# Fitting a minibinder to catechol 2,3-dioxygenase

How does a small helical protein grip a surface that is part grease, part bare backbone? This site on catechol 2,3-dioxygenase offers methionines, tryptophans and an isoleucine on its strands, beside a loop carrying proline, glycine and an acidic aspartate. A binder must cover the nonpolar patches while accommodating the polar groups around them.

Target: MIKSLAIATVWSTDQERDKKFFVETLGFTERTDMNMGDMRWVTVSPPGQPDVQLTLMRPDGPGLDPESREAVLALVNKGALGAGVFATDDCRGTYAELKAKGVEFVQEPQERPYGIEALFRDPSGNWYSLTQQWDRDDLDMNKPWSGCVDDGADGAAAPGGTGGTGGVS

Starting binder, the first running best: GLSPEEKLAKSLARQNRFVGLLQWAVDQLQEVSEDPDATEEDKEEVRKEIREQFEGFRKEVKEEDPDVDADFDYEQMNEELFKNFQ

Structure prediction before any mutation:
């Protein structure tokens, strides 16, 4: 039986800058920061999850062939990699705080039937979802999707449309 | 040769193995450094085991993909790693 996620990789183009981002801006905990010759091994843990580590790795380690190194760098530099979903109890408040600290949001908070979701980048260009899920007791099946104009009248009653396609456009 | 996709998949798998080995090594060094009964001989035995495991990794990588950079300095990596633990 799988017990937990132990370590996941976040590709980094600048480990010091990215460590500061996770620790100082996002409130993560530094777990490892060791220089080992020409490489540096840096890991951070989310708040409240000390057993889960994100390793902030440059794509220049001893296991990568040159062609694969170039491929990973190209994806990172294009901003093409998604690195996960971060949970929050307050997506709109966290969005405002992080945006004031200079975090790049590529999607502002948007309401979904299941909660609120925003998307942001780390300084290397990886993408993360910032997601607040509604408690089941907080669900309101009649509530219109946010992100539309404030007329409040959402006439879209399409079957199966509660997944957010009809209310957002 | 291997396709770019096959090379990438193998490289990512090797990177995961390397990270796992690094974490194991750190855990071993931390355990022995925090053990009040551990002697210098105990600590040196842990260092020897770590060197052996990274040597095994180096040989495995070389057998799997001769295109991987053979100039990585594992000895320097180990020496710097050990300096973080007393």
């Amino acid at each position: 039986m799988i017990k937990s996620l132990a370590i996941a990789t976040v590709w980094s183009t600048d480990q010091e800058r990215d460590k500061k981002f996770f620790v100082e801006t996002l409130g993560f905990t530094e777990r490892t920061d060791m220089n080992m010759g020409d490489m540096r091994w840096v890991t951070v843990s989310p708040p409240g999850q000390p057993d889960v580590q994100l390793t902030l790795m440059r794509p220049d380690g001893p296991g990568l062939d040159p062609e694969s190194r170039e491929a990973v760098l190209a994806l990172v530099n294009k901003g093409a990699l998604g690195a996960g979903v971060f949970a929050t109890d307050d997506c709109r408040g966290t969005y405002a705080e992080l945006k004031a600290k200079g975090v790049e949001f590529v999607q502002e908070p948007q309401e979904r039937p299941y909660g609120i979701e925003a998307l942001f980048r780390d300084p290397s260009g990886n993408w993360y979802s910032l997601t607040q899920q509604w408690d089941r007791d907080d669900l309101d099946m009649n509530k219109p999707w946010s992100g539309c104009v404030d007329d409040g009248a959402d006439g879209a009653a399409a079957p199966g449309g509660t997944g957010g396609t009809g209310g957002v456009s | 040769g291997l396709s770019p996709e096959e090379k990438l998949a193998k490289s990512l798998a090797r990177q995961n193995r390397f990270v796992g080995l690094l974490q194991w090594a750190v855990d071993q060094l931390q355990e022995v450094s925090e053990d009040p009964d551990a002697t210098e001989e105990d600590k040196e035995e842990v260092r020897k085991e770590i060197r052996e495991q990274f040597e095994g990794f180096r040989k495995e990588v070389k057998e799997e993909d001769p295109d991987v950079d053979a100039d990585f300095d594992y000895e320097q990596m180990n020496e710097e790693l050990f300096k973080n633990f007393q």

All structures and outcomes here are computed, not measured, and real binding may differ. Every swap is in the binder.

## Round 1

What's the binding verdict on Asp67Glu with Asp69Asn?

Prediction: indifferent, no real change. In the binder's loop, residue 67 only grazes target Pro66 either way. Asn69 gains a hydrogen bond to the backbone of target Gly61 and rests on target Pro62, to no evident benefit. Neither swap is kept.

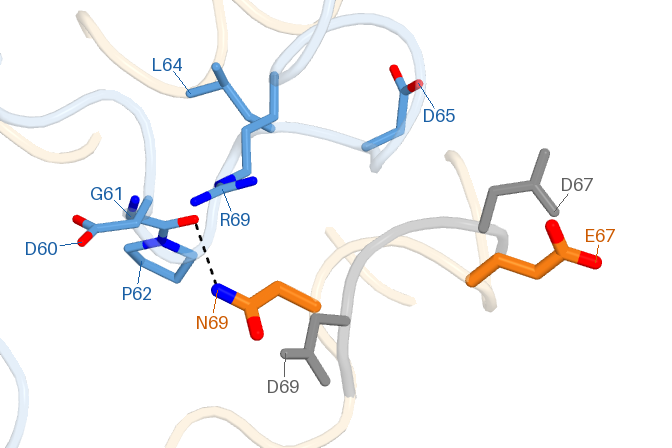
Asp69Asn and Asp67Glu near target Gly61, Pro62 and Leu64, with old side chains gray, new ones orange and target residues blue. The close-ups each come from a single predicted structure, whose polar contacts are dashed; the text counts only contacts that most of the models share.

## Round 2

Does Leu22Tyr with Leu81Tyr give better affinity than the running best has?

Prediction: no, far poorer affinity. Binder Leu22 (helix 1) and Leu81 (helix 3) both touch target Met36, and Leu22 also meets target Trp41. The variant cannot be placed reliably. Rigid, hydroxyl-tipped rings may fit this greasy patch badly, but either swap could be responsible. Both are dropped.

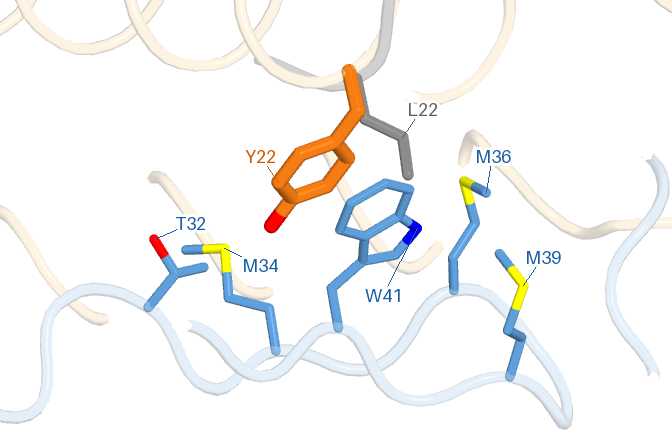
Leu22Tyr beside target Met34, Met36, Met39 and Trp41.

## Round 3

Is it true that Leu81Gly would leave binding unaffected?

Prediction: no, binding would drop. Binder residue 81 loses its hold on target Met36 and merely brushes target Met34; binder Glu80 also leaves that Met36. Glycine probably costs both nonpolar cover and helix stability. Leu81 stays.

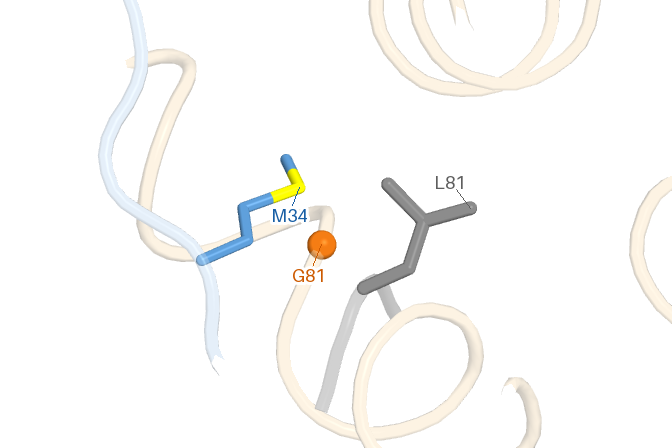
Leu81Gly near target Met34, with the old binder laid onto the new pose.

## Round 4

Is my colleague right that Pro4Ala with Val26Ala binds more poorly than the running best?

Prediction: no, binding is comparable. In binder helix 1, residue 4 hardly reaches target Glu67 in either form. Ala26 gives up valine's contact with target Met34 but keeps target Trp41, so the lost contact seems dispensable. Neither swap is adopted.

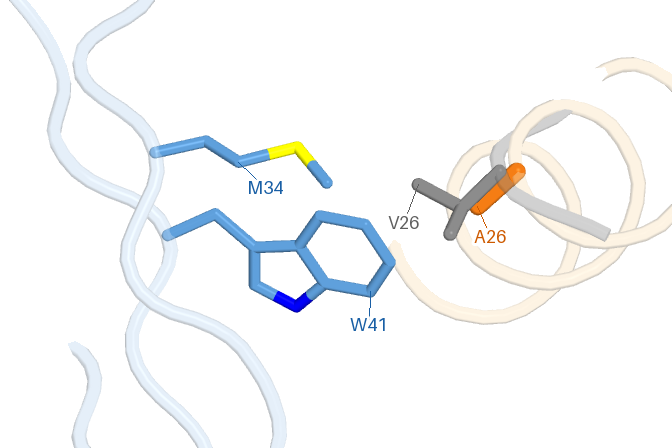
Val26Ala beside target Met34 and Trp41.

## Round 5

Does Leu22Met with Val68Ala help or hurt?

Prediction: it helps. Binder Met22 meets target Met36 and Trp41, as leucine did. In the binder's loop, Ala68 keeps target Asp65 but releases target Gly63 and Leu64. Binder Gln15 now reaches target Leu64, binder Asp69 rests on target Pro62, and binder Gln23 trades its hydrogen bond with target Gln53 for one with the backbone of target Ala6.

Flexible methionine and compact alanine may let the surfaces settle together, though neither can be credited alone. This pair becomes the running best.

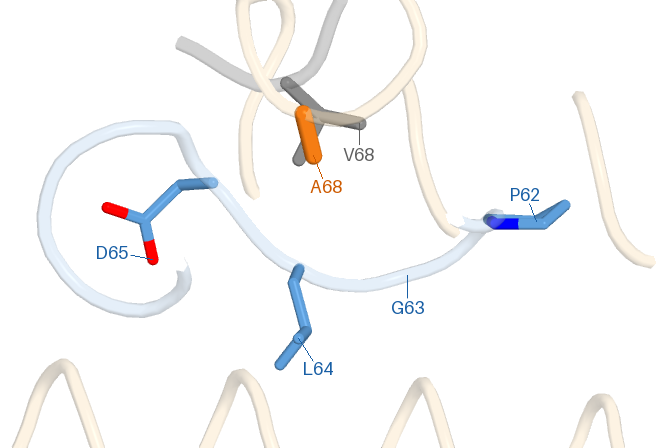
Val68Ala beside target Pro62, Gly63, Leu64 and Asp65.

## Round 6

What's the binding verdict on Asp67Glu alone?

Prediction: indifferent. The longer side chain carries the same charge and still only skims target Pro66, as suits a peripheral position. Binder Asp67 stays.

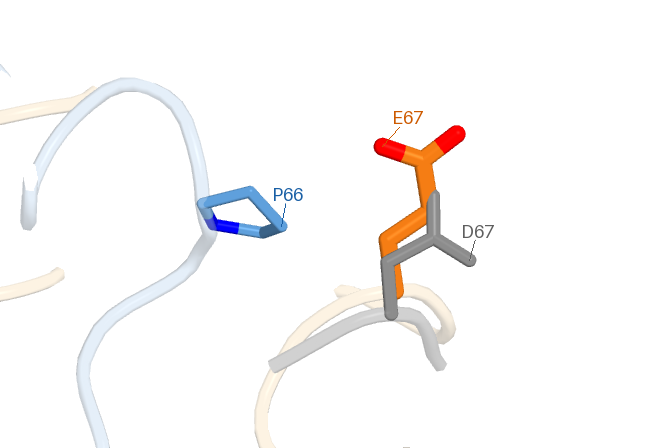
Asp67Glu near target Pro66.

## Round 7

Does Gln30Arg with Glu80Asp improve on the affinity of the running best?

Prediction: no, about equal affinity. Binder residue 30, in helix 1, goes from having no lasting contact to placing a positive charge near target Arg31. In helix 3, Asp80 keeps target Met36 and adds a hydrogen bond to the backbone of target Gly37, while binder Gln76 leaves that glycine. Neither swap carries forward.

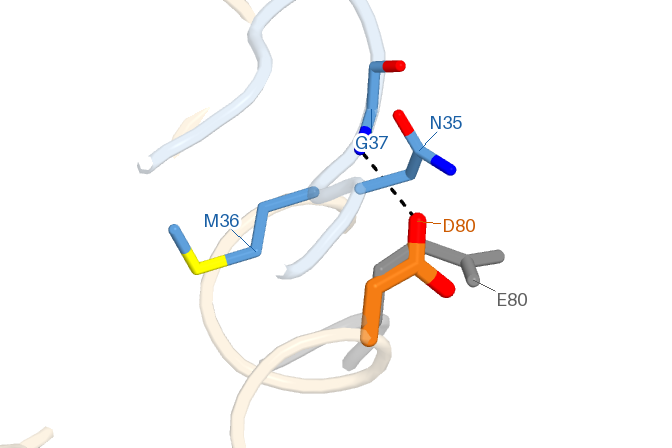
Glu80Asp beside target Asn35, Met36 and Gly37.

## Round 8

Is it true that Met77Phe would leave binding unaffected?

Prediction: yes, essentially unaffected. Either side chain on binder helix 3 lies against target Met36 and Met39, suggesting that a nonpolar chain or ring will serve. Some contacts elsewhere lapse, including binder Met22 with target Met36. Met77 stays.

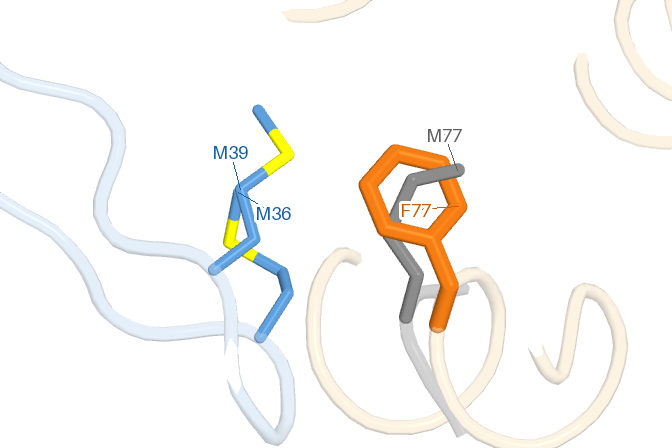
Met77Phe against target Met36 and Met39.

## Round 9

My colleague thinks Asn84Lys binds more poorly than the running best. Is that so?

Prediction: no, binding is comparable. Lysine on binder helix 3 leans on target Met34 as asparagine does, perhaps through its hydrocarbon stem. The swap is set aside.

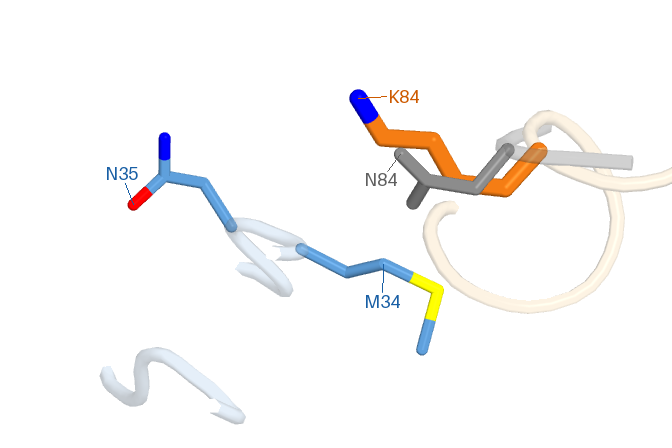
Asn84Lys beside target Met34 and Asn35.

## Round 10

Does Asp65Asn with Glu80Asp help or hurt?

Prediction: neither. The binder's loop Asp65 sits near the target's own Asp65, and asparagine removes that like-charge pairing while making little contact. Binder Asp80 again bonds to the backbone of target Gly37, but binder Val26 and Leu81 lose target Met34. The repulsion may be mild, or gains and losses may cancel. Neither swap is kept.

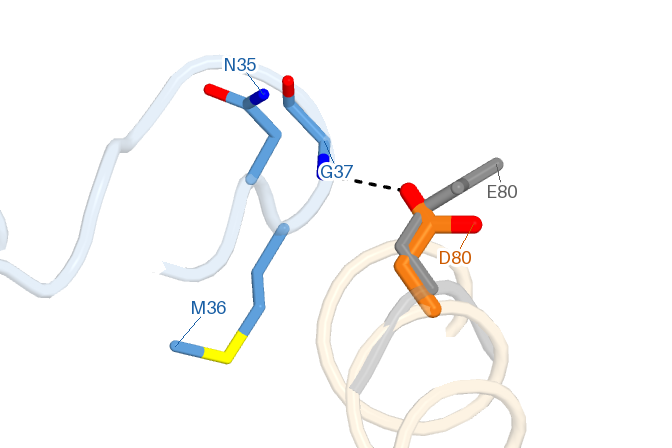
Glu80Asp near target Asn35, Met36 and Gly37.

## Round 11

What's the binding verdict on Gln15Met with Asp69Ser?

Prediction: indifferent, no real change. On binder helix 1, Met15 forfeits glutamine's hydrogen bond to target Thr9, keeps target Trp11 and Leu64, and spreads onto target Met57 and Gly61 through Gly63. Binder Ser69 stays on target Pro62 and bonds to the backbone of target Gly61 instead of Gly63. Broader packing may simply offset the lost polar contact. The running best stands.

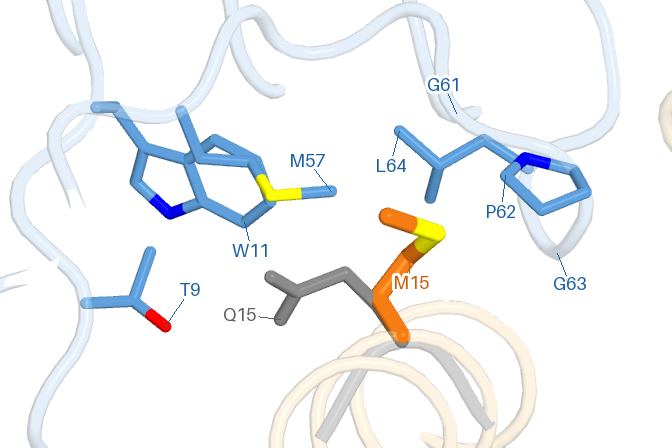
Gln15Met among target Thr9, Trp11, Met57 and Gly61 through Leu64.

## Round 12

Does Gln23Asn give better affinity than the running best has?

Prediction: no, about equal affinity. The shorter amide on binder helix 1 still touches target Ile7 but bonds to target Gln53 instead of the backbone of target Ala6. Either partner appears adequate. Gln23 stays.

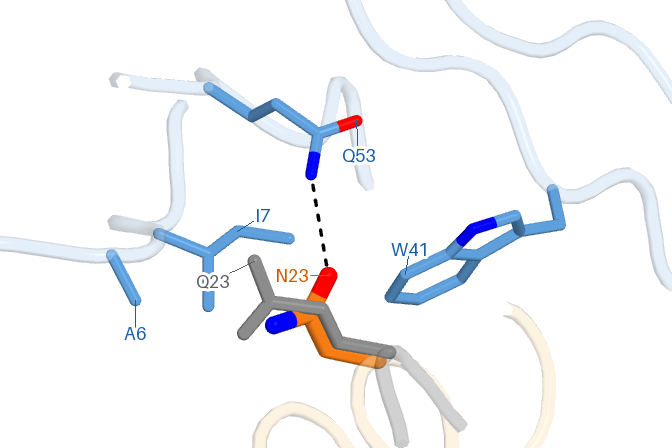
Gln23Asn among target Ala6, Ile7, Trp41 and Gln53.

## Round 13

Is it true that Leu81Phe would leave binding unaffected?

Prediction: yes, essentially unaffected. Phenylalanine covers target Met34 and Met36, as leucine does in the running best. A ring therefore seems to fit at binder position 81, so its bulk alone is unlikely to explain round 2. Leu81 stays.

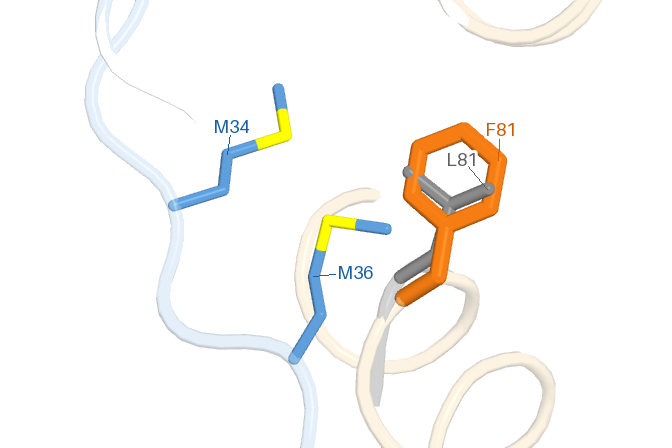
Leu81Phe against target Met34 and Met36.

## Round 14

Is my colleague right that Glu80Arg binds more poorly than the running best?

Prediction: no, binding is comparable. Binder Arg80 keeps target Met36 and touches target Gly37, which binder Gln76 releases. Charge seems to matter little beside these neutral residues. Glu80 stays.

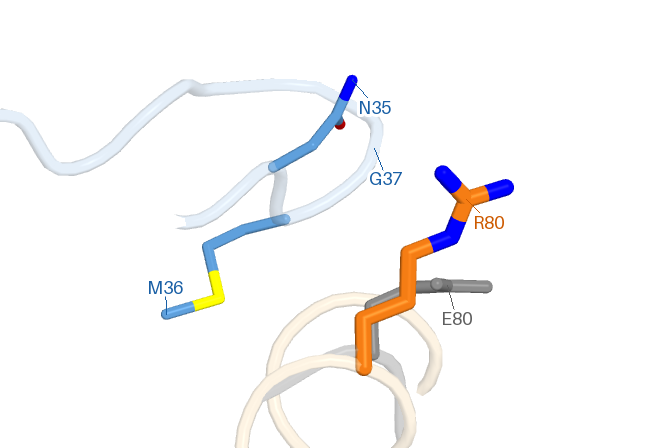
Glu80Arg beside target Asn35, Met36 and Gly37.

## Round 15

Does Met22Phe with Leu81Ile help or hurt?

Prediction: it hurts. Binder Phe22 adds target Met34 and Met39 to its contacts with target Met36 and Trp41, while binder Ile81 keeps only target Met36. Binder Gln23 shifts its hydrogen bond from target Ala6 to Trp41. The ring may crowd the patch, or isoleucine's early branch may fit poorly; the pair cannot tell us which. Both are dropped.

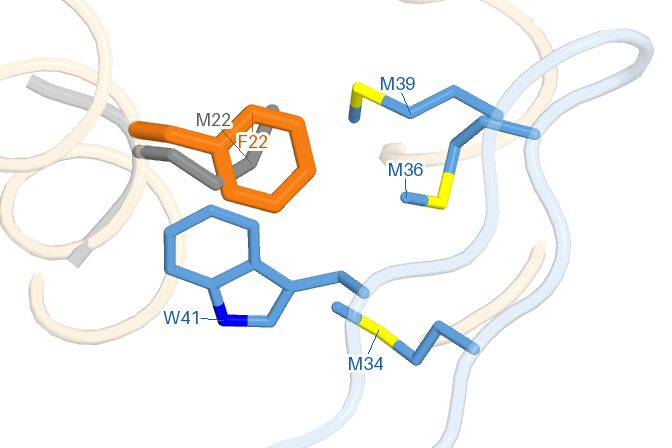
Met22Phe among target Met34, Met36, Met39 and Trp41.

## Round 16

What's the binding verdict on Ser11Gly?

Prediction: favorable, stronger binding. On binder helix 1, serine touches target Leu64 and hydrogen-bonds to target Asp65 and Ser68. Glycine surrenders those bonds and only grazes target Gly63 and Leu64, while binder Leu12 replaces Gln15 against that leucine. Removing the side chain may let the helix sit better against the target's loop, though the contacts do not clearly explain the gain. Gly11 joins the running best.

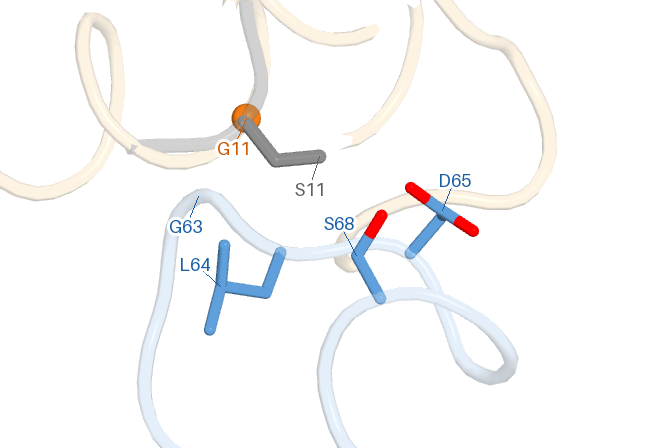
Ser11Gly beside target Gly63, Leu64, Asp65 and Ser68.

## What this target wants

The best design overall carries Ser11Gly, Leu22Met and Val68Ala. It is predicted to bind better than the start, with a confidently modelled interface.

Final binder: GLSPEEKLAKGLARQNRFVGLMQWAVDQLQEVSEDPDATEEDKEEVRKEIREQFEGFRKEVKEEDPDADADFDYEQMNEELFKNFQ

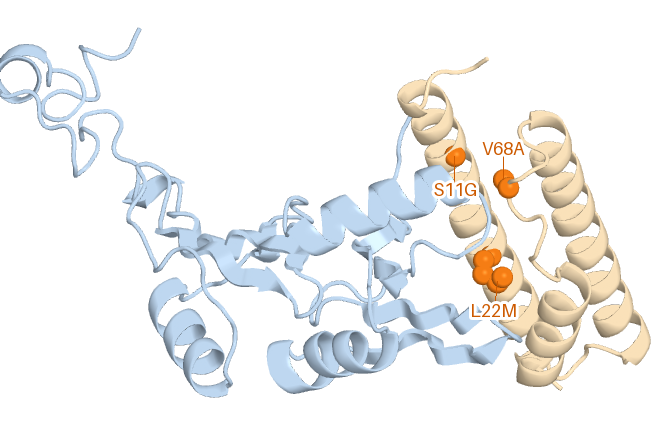
The final complex, with the target pale blue, the binder pale orange and side chains that differ from the start as orange spheres.

The predictions favor nonpolar cover for the target's strands. Binder Met22, Met77, Leu81 and Phe85 cover the patch formed by target Met34, Met36, Met39 and Trp41, and binder Val19 meets target Ile7, Trp41 and Thr55. Binder Phe18 and Phe72 bridge target Met39 and Pro62. Phenylalanine is tolerated at binder positions 77 and 81.

Facing the target's loop, the predictions favor small residues: glycine at binder position 11 and alanine at 68, the latter tested only alongside Met22. Binder Arg14, Gln15, Gln23 and Asp69 supply hydrogen bonds, but new ones are no guarantee of better predicted binding. Binder positions 67, 80 and 84 accept the polar alternatives tried.

The predictions argue against glycine at binder position 81 and against the pairs Tyr22 with Tyr81 and Phe22 with Ile81. A ring at 22 is suspect, though never tested alone.